The target is deoxycytidylate deaminase.

Target sequence: MTVTEVTEGSVDNHIRPDWDEYGLSLAAAAATRADCTRRKVGAALMAADHSIVGTGYNGGPSKGLSCLRGECPRGRLTHEQLAADSPYDNTVGKCIALHAEWNVMLRASWAQLNGATLYITEEPCHICKNLIGGTNIQRIVWPGWEWIRNVAGVGELITSN

Starting binder sequence: DEEEIEKLLNLPQDEFARRNAKAQVAEMKASGEFKLDESFWDEIEEFYIRLLRQPRRDDLGDPATRAFKRRRARRLLRYERNQ

All structures and effects on binding described here are computed, and none has been tested experimentally.

What happens if the binder takes F40Y and R75L together? F40, in helix 3, packs against the target's L98 and W102, while R75, in helix 5, only grazes target N130 and G134. The variant ranks about level, so the starting design remains the parent. Y40 keeps L98 but loses W102, and L75 has no steady partner, suggesting that neither lost contact is essential.

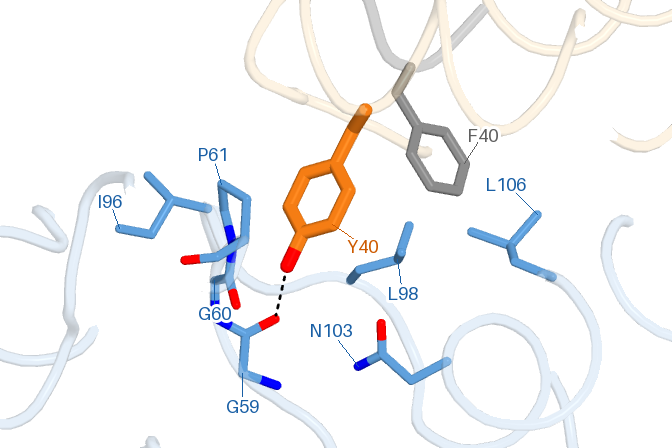
F40Y near target L98 and L106, with the old side chain gray, the new one orange and target residues blue. Dashes in these pictures mark polar contacts in a single prediction; some don't hold up in repeat predictions, and the text doesn't count them.

How do Y48T and Q54E fare in helix 3? Y48 hydrogen-bonds to the backbone of target L131 and packs on L131 and G134; Q54 lies against target W110 and bonds to its backbone. The variant ranks lower and is dropped. T48, probably too short, makes no lasting contact, and E54 hardly reaches W110. Either loss could be responsible.

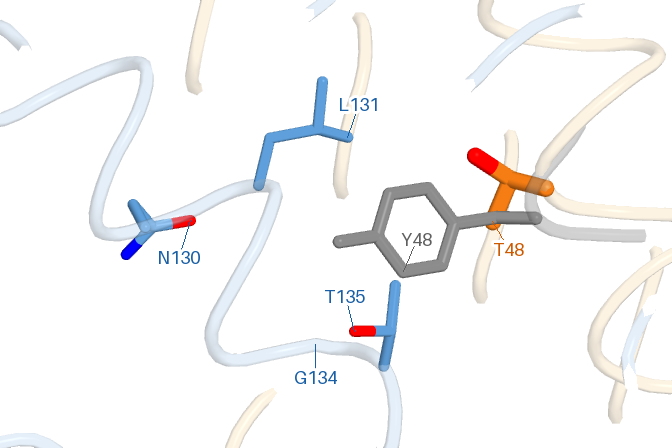
Y48T beside target L131 and G134.

What about two loop substitutions, F34L and P55M? F34 rests on target H126 and I127, whereas P55 has no steady partner. This is a better predicted binder and becomes the parent. The pose shifts, L34 loses those contacts, and M55 settles on target W110. Flexible, nonpolar methionine suits an indole ring and may supply the gain, though neither substitution is tested alone.

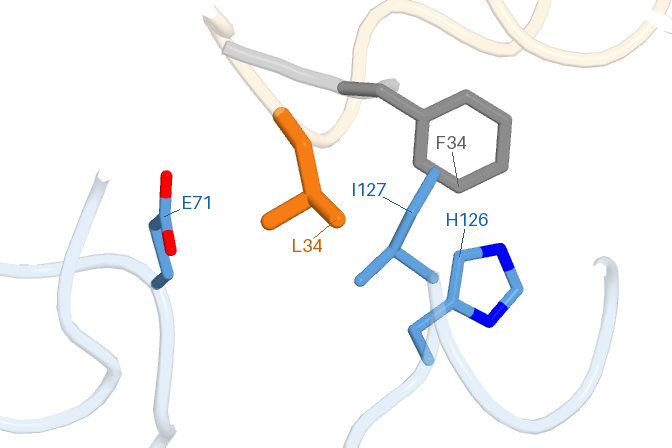
F34L near target H126 and I127.

Can the binder swap hydroxyl groups through F40Y and Y48F? F40 now touches target W102, while Y48 bonds to the target's L131 backbone and packs on L131, G134 and T135. The modelled interface deteriorates sharply, and the parent stays. In a shifted pose, Y40 moves to target K94 and C95, and F48 keeps only its L131 packing. Since F40Y was tolerated earlier, the missing hydroxyl at 48 is the likelier cause.

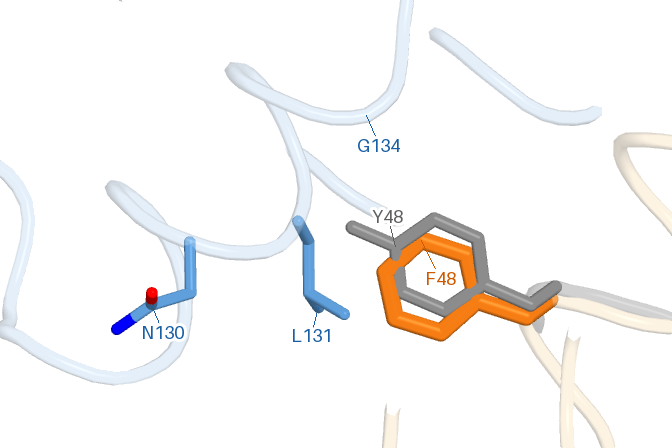
Y48F by target L131 and G134, with the old binder laid onto the new pose.

What does F68Q do on its own? In helix 5, F68 packs against target W110, T135 and N136. The substitution is expected to reduce affinity greatly and is discarded. As the binder shifts, Q68 keeps W110 and bonds to the backbone of target G134, but leaves T135 and N136. One hydrogen bond apparently cannot replace broad nonpolar packing.

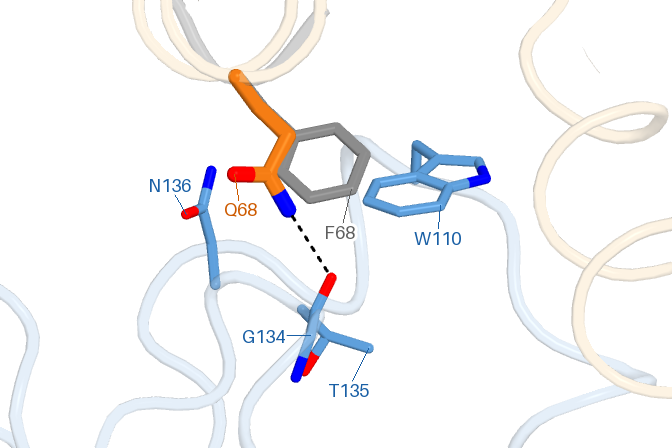
F68Q among target W110, G134, T135 and N136, with the old binder overlaid on the new pose.

How does helix 3 respond to R50L with L51D? R50 hydrogen-bonds to the backbone of target L106 and A108, and L51 sits against target W110 and T135. The variant ranks far lower and is set aside. No reliable pose emerges, so new contacts cannot be read. Plausibly, leucine forfeits the backbone bonds while aspartate forces a charge into a nonpolar site.

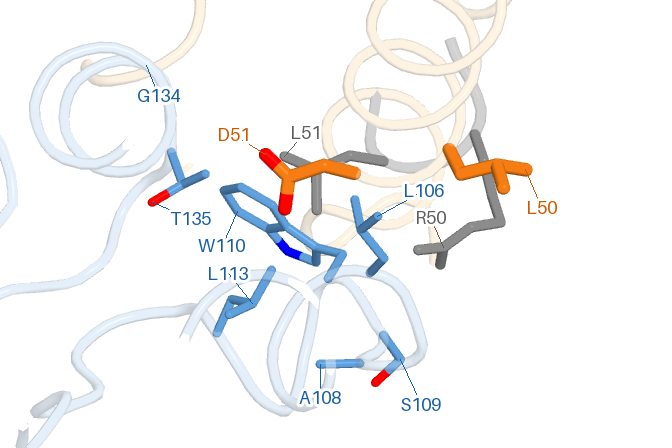
R50L and L51D laid onto the earlier pose, near target L106, A108, W110 and T135.

And if L51D is paired with R50P, replacing the same backbone-bonding arginine and W110-packing leucine? This too is a much poorer predicted binder, and the parent stands. Again the pose is uncertain. Proline may distort the helix, and the shared aspartate is suspect, but neither pairing isolates it.

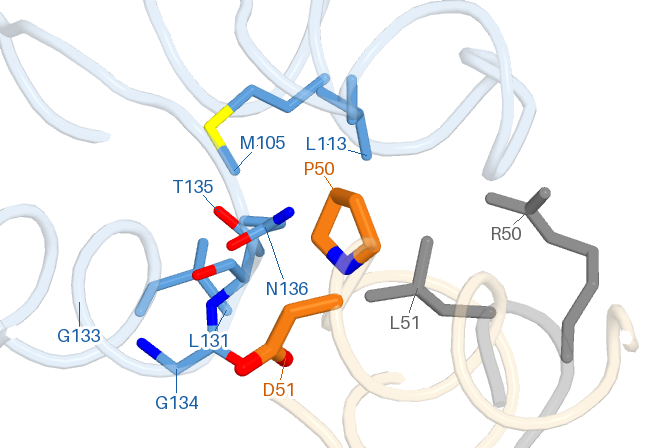
R50P and L51D placed on the earlier pose, near target M105, L113 and T135.

What follows from L34I and F68L? L34 has no steady partner, while F68 covers target W110, T135 and N136. The score is essentially unchanged, and the parent is retained. The pose moves, I34 meets target H126 and I127, and L68 keeps all three partners. Position 68 may not require a ring, although I34 could be masking a cost.

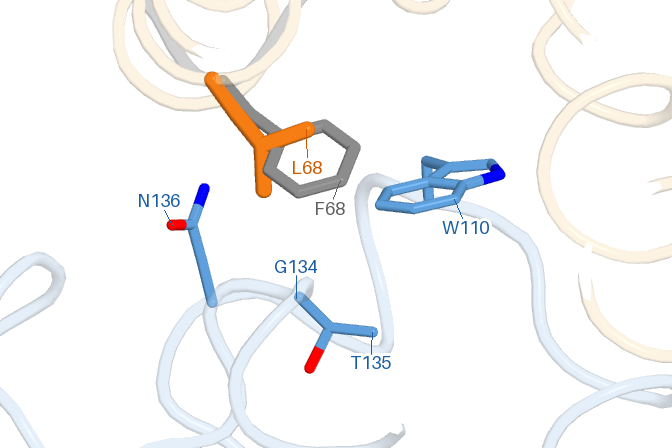
F68L against target W110, T135 and N136, with the old binder laid onto the new pose.

What does a positive charge do in Q54K? In this parent, Q54 packs on target S109 and bonds to the W110 backbone. The substitution is expected to enhance affinity and is carried forward. In a shifted pose, K54 bonds to the backbone of target L106 and A108 and packs on both, plus W110 and L113. Its amine probably suits the carbonyls at this helix end, while its carbon chain supplies packing.

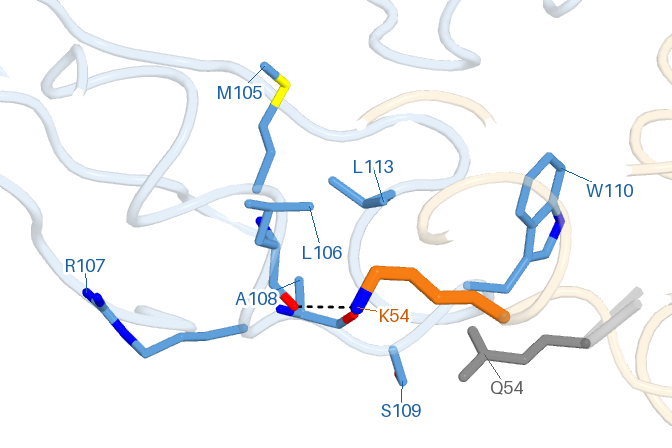
Q54K beside target L106, A108, W110 and L113.

Where do K54S and R71H lead? K54 holds the contacts just described. R71, in helix 5, packs on target V154 and bonds to its backbone, close to the like-charged target R149. The modelled interface improves, making this the new parent. S54 touches target S109 and bonds to the W110 backbone, binder R50 regains its bond to target L106, and H71 still packs on V154. Relief of charge repulsion may help, but the credit cannot be divided.

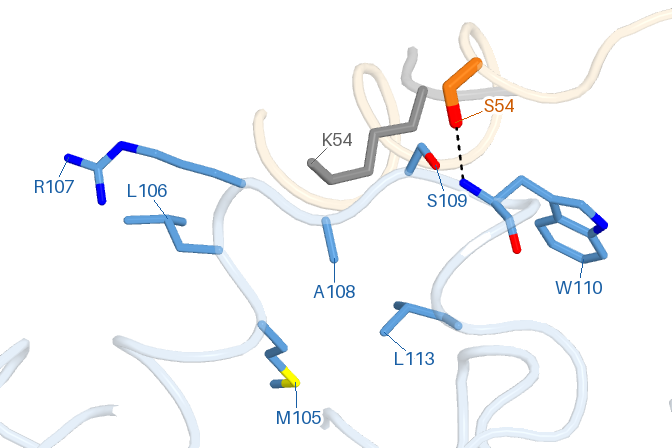
K54S near target L106, S109 and W110.

How does methionine compare with phenylalanine in F47M? From helix 3, F47 contacts target W102, M105, L106 and T135. The variant is inferior by the score and is not kept. M47 merely brushes the first three, suggesting that this hydrophobic patch needs the ring's breadth as well as its nonpolar character.

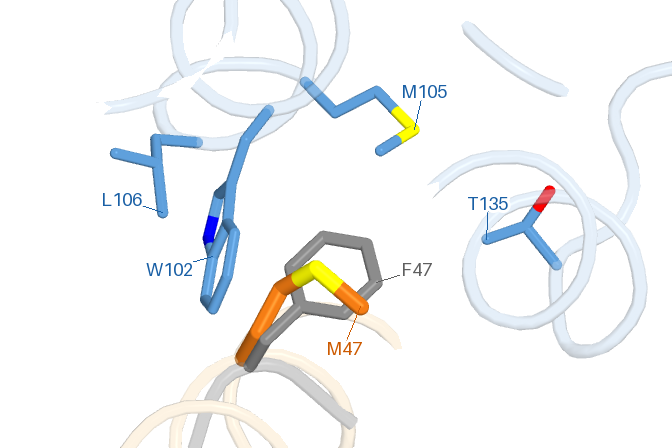
F47M facing target W102, M105, L106 and T135.

What comes of E33S with F68I? Loop residue E33 packs on target H126 and bonds to it through its own backbone; F68 now touches target W110, T135 and G153. The variant ranks lower, leaving the parent in place. S33 keeps the packing without the bond. I68 trades T135 for target V154, and binder D59 and T65 lose W110. Isoleucine's branching may fit less well than leucine's, though E33S could also matter.

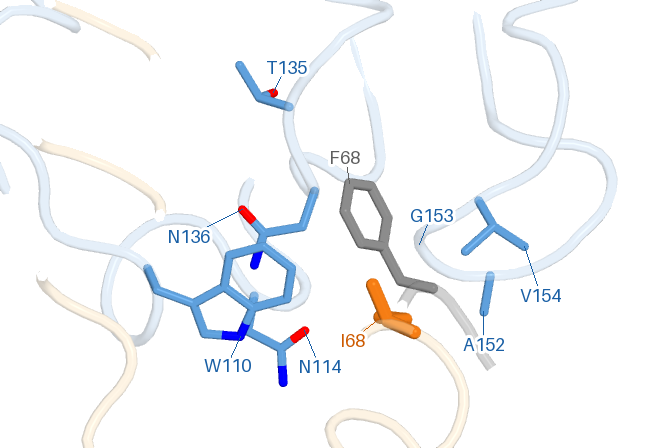
F68I among target W110, T135, G153 and V154.

What is the effect of Y48V alone? Y48 bonds to the backbone of target L131 and lies against G134. The result is a far poorer predicted binder, and it goes no further. V48 scarcely reaches L131, and binder I44 loses that partner too. Together with the threonine and phenylalanine variants, this suggests that both tyrosine's reach and its hydroxyl count.

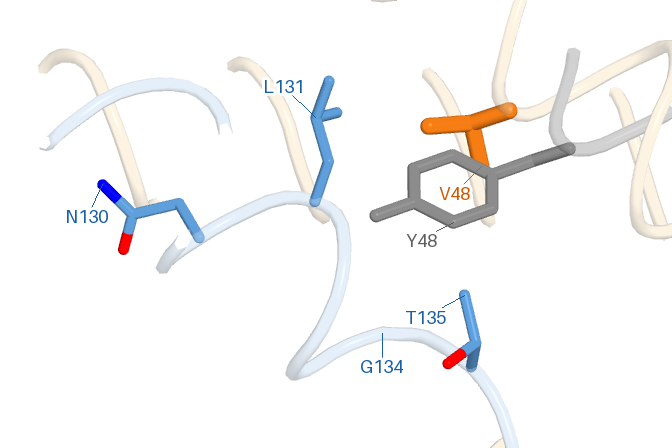
Y48V near target L131 and G134.

Can F47Q and S54I exchange polar and nonpolar roles along helix 3? F47 spans target W102, M105, L106 and T135, while S54 touches target S109 and bonds to the W110 backbone. The modelled interface deteriorates badly, so the parent is kept. The pose shifts and Q47 retains only W102. I54 packs on target L106, S109, W110 and L113 but forms no hydrogen bond. Given F47M, losing the ring probably explains at least part.

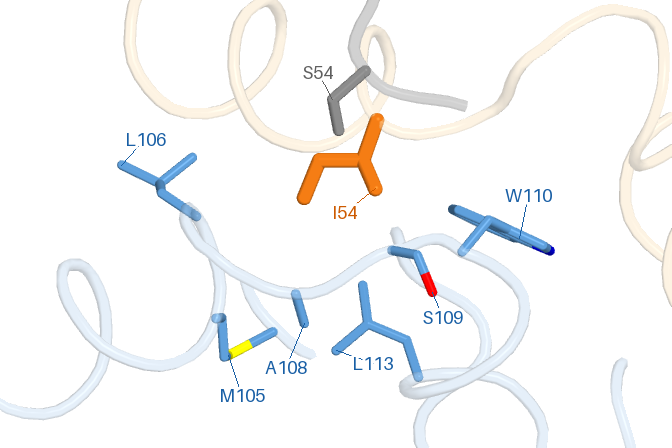
S54I by target L106, S109, W110 and L113, with the old binder overlaid on the new pose.

What does L52M change? L52, in helix 3, leans on target W110. The variant ranks about the same and does not replace the parent. M52 touches W110 only lightly, and binder D37 loses its salt bridge to target K94, so both contacts appear secondary.

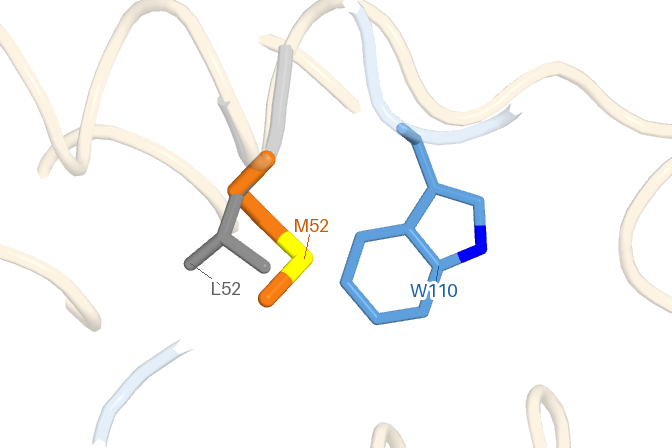
L52M next to target W110.

How do L36I and S54A fare together? Loop residue L36 packs on target D89 and I127, and S54 contacts target S109 and the W110 backbone. The pair is expected to reduce affinity substantially and is rejected. The binder shifts, I36 moves to target W102, and binder L34 leaves target H126 and N130. A54 has no hydrogen bond and little contact with W110. Either the displaced loop or the missing hydroxyl could account for the drop.

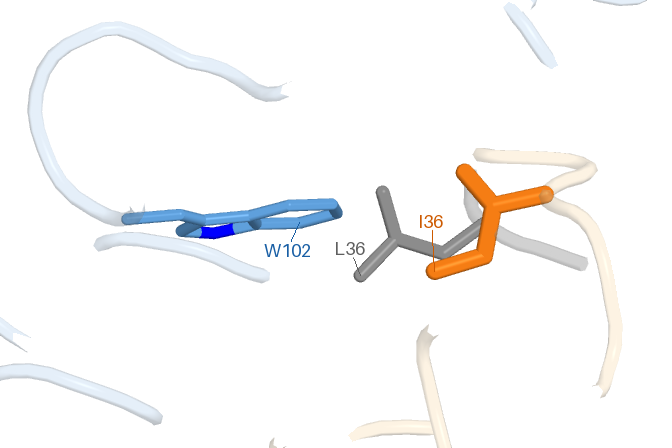
L36I near target W102, with the old binder laid onto the new pose.

The best design overall carries F34L, Q54S (by way of lysine), P55M and R71H. It ranks far higher than the start, with a confidently predicted interface.

Final binder sequence: DEEEIEKLLNLPQDEFARRNAKAQVAEMKASGELKLDESFWDEIEEFYIRLLRSMRRDDLGDPATRAFKRHRARRLLRYERNQ

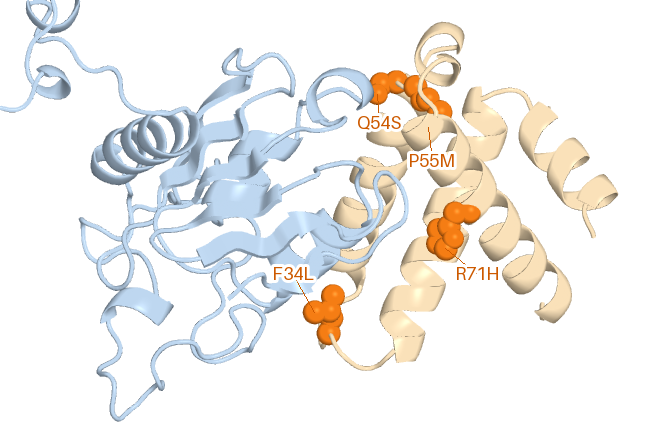
The final complex, with the target pale blue, the binder pale orange and side chains that differ from the start as orange spheres.

For this target, the predictions favor an interface carried by binder helix 3. They prefer phenylalanine at 47 on the target's W102, M105 and L106 patch, and tyrosine at 48 to reach the target's L131 backbone. Target W110 is best surrounded by nonpolar side chains: leucine at 51, methionine at 55, and phenylalanine, or possibly leucine, at 68. Hydrogen-bond donors are favored toward the target backbone from L106 to W110, with arginine at 50 and serine or lysine at 54. Histidine at 71 may suit the neighborhood of target R149, and leucines at 34 and 36 cover the area around target I127.

The predictions argue against smaller or polar residues at 47, any tested replacement of Y48, and glutamine at 68. On the weaker evidence of paired substitutions, they also discourage aspartate at 51, leucine or proline at 50, and side chains at 54 that cannot donate a hydrogen bond.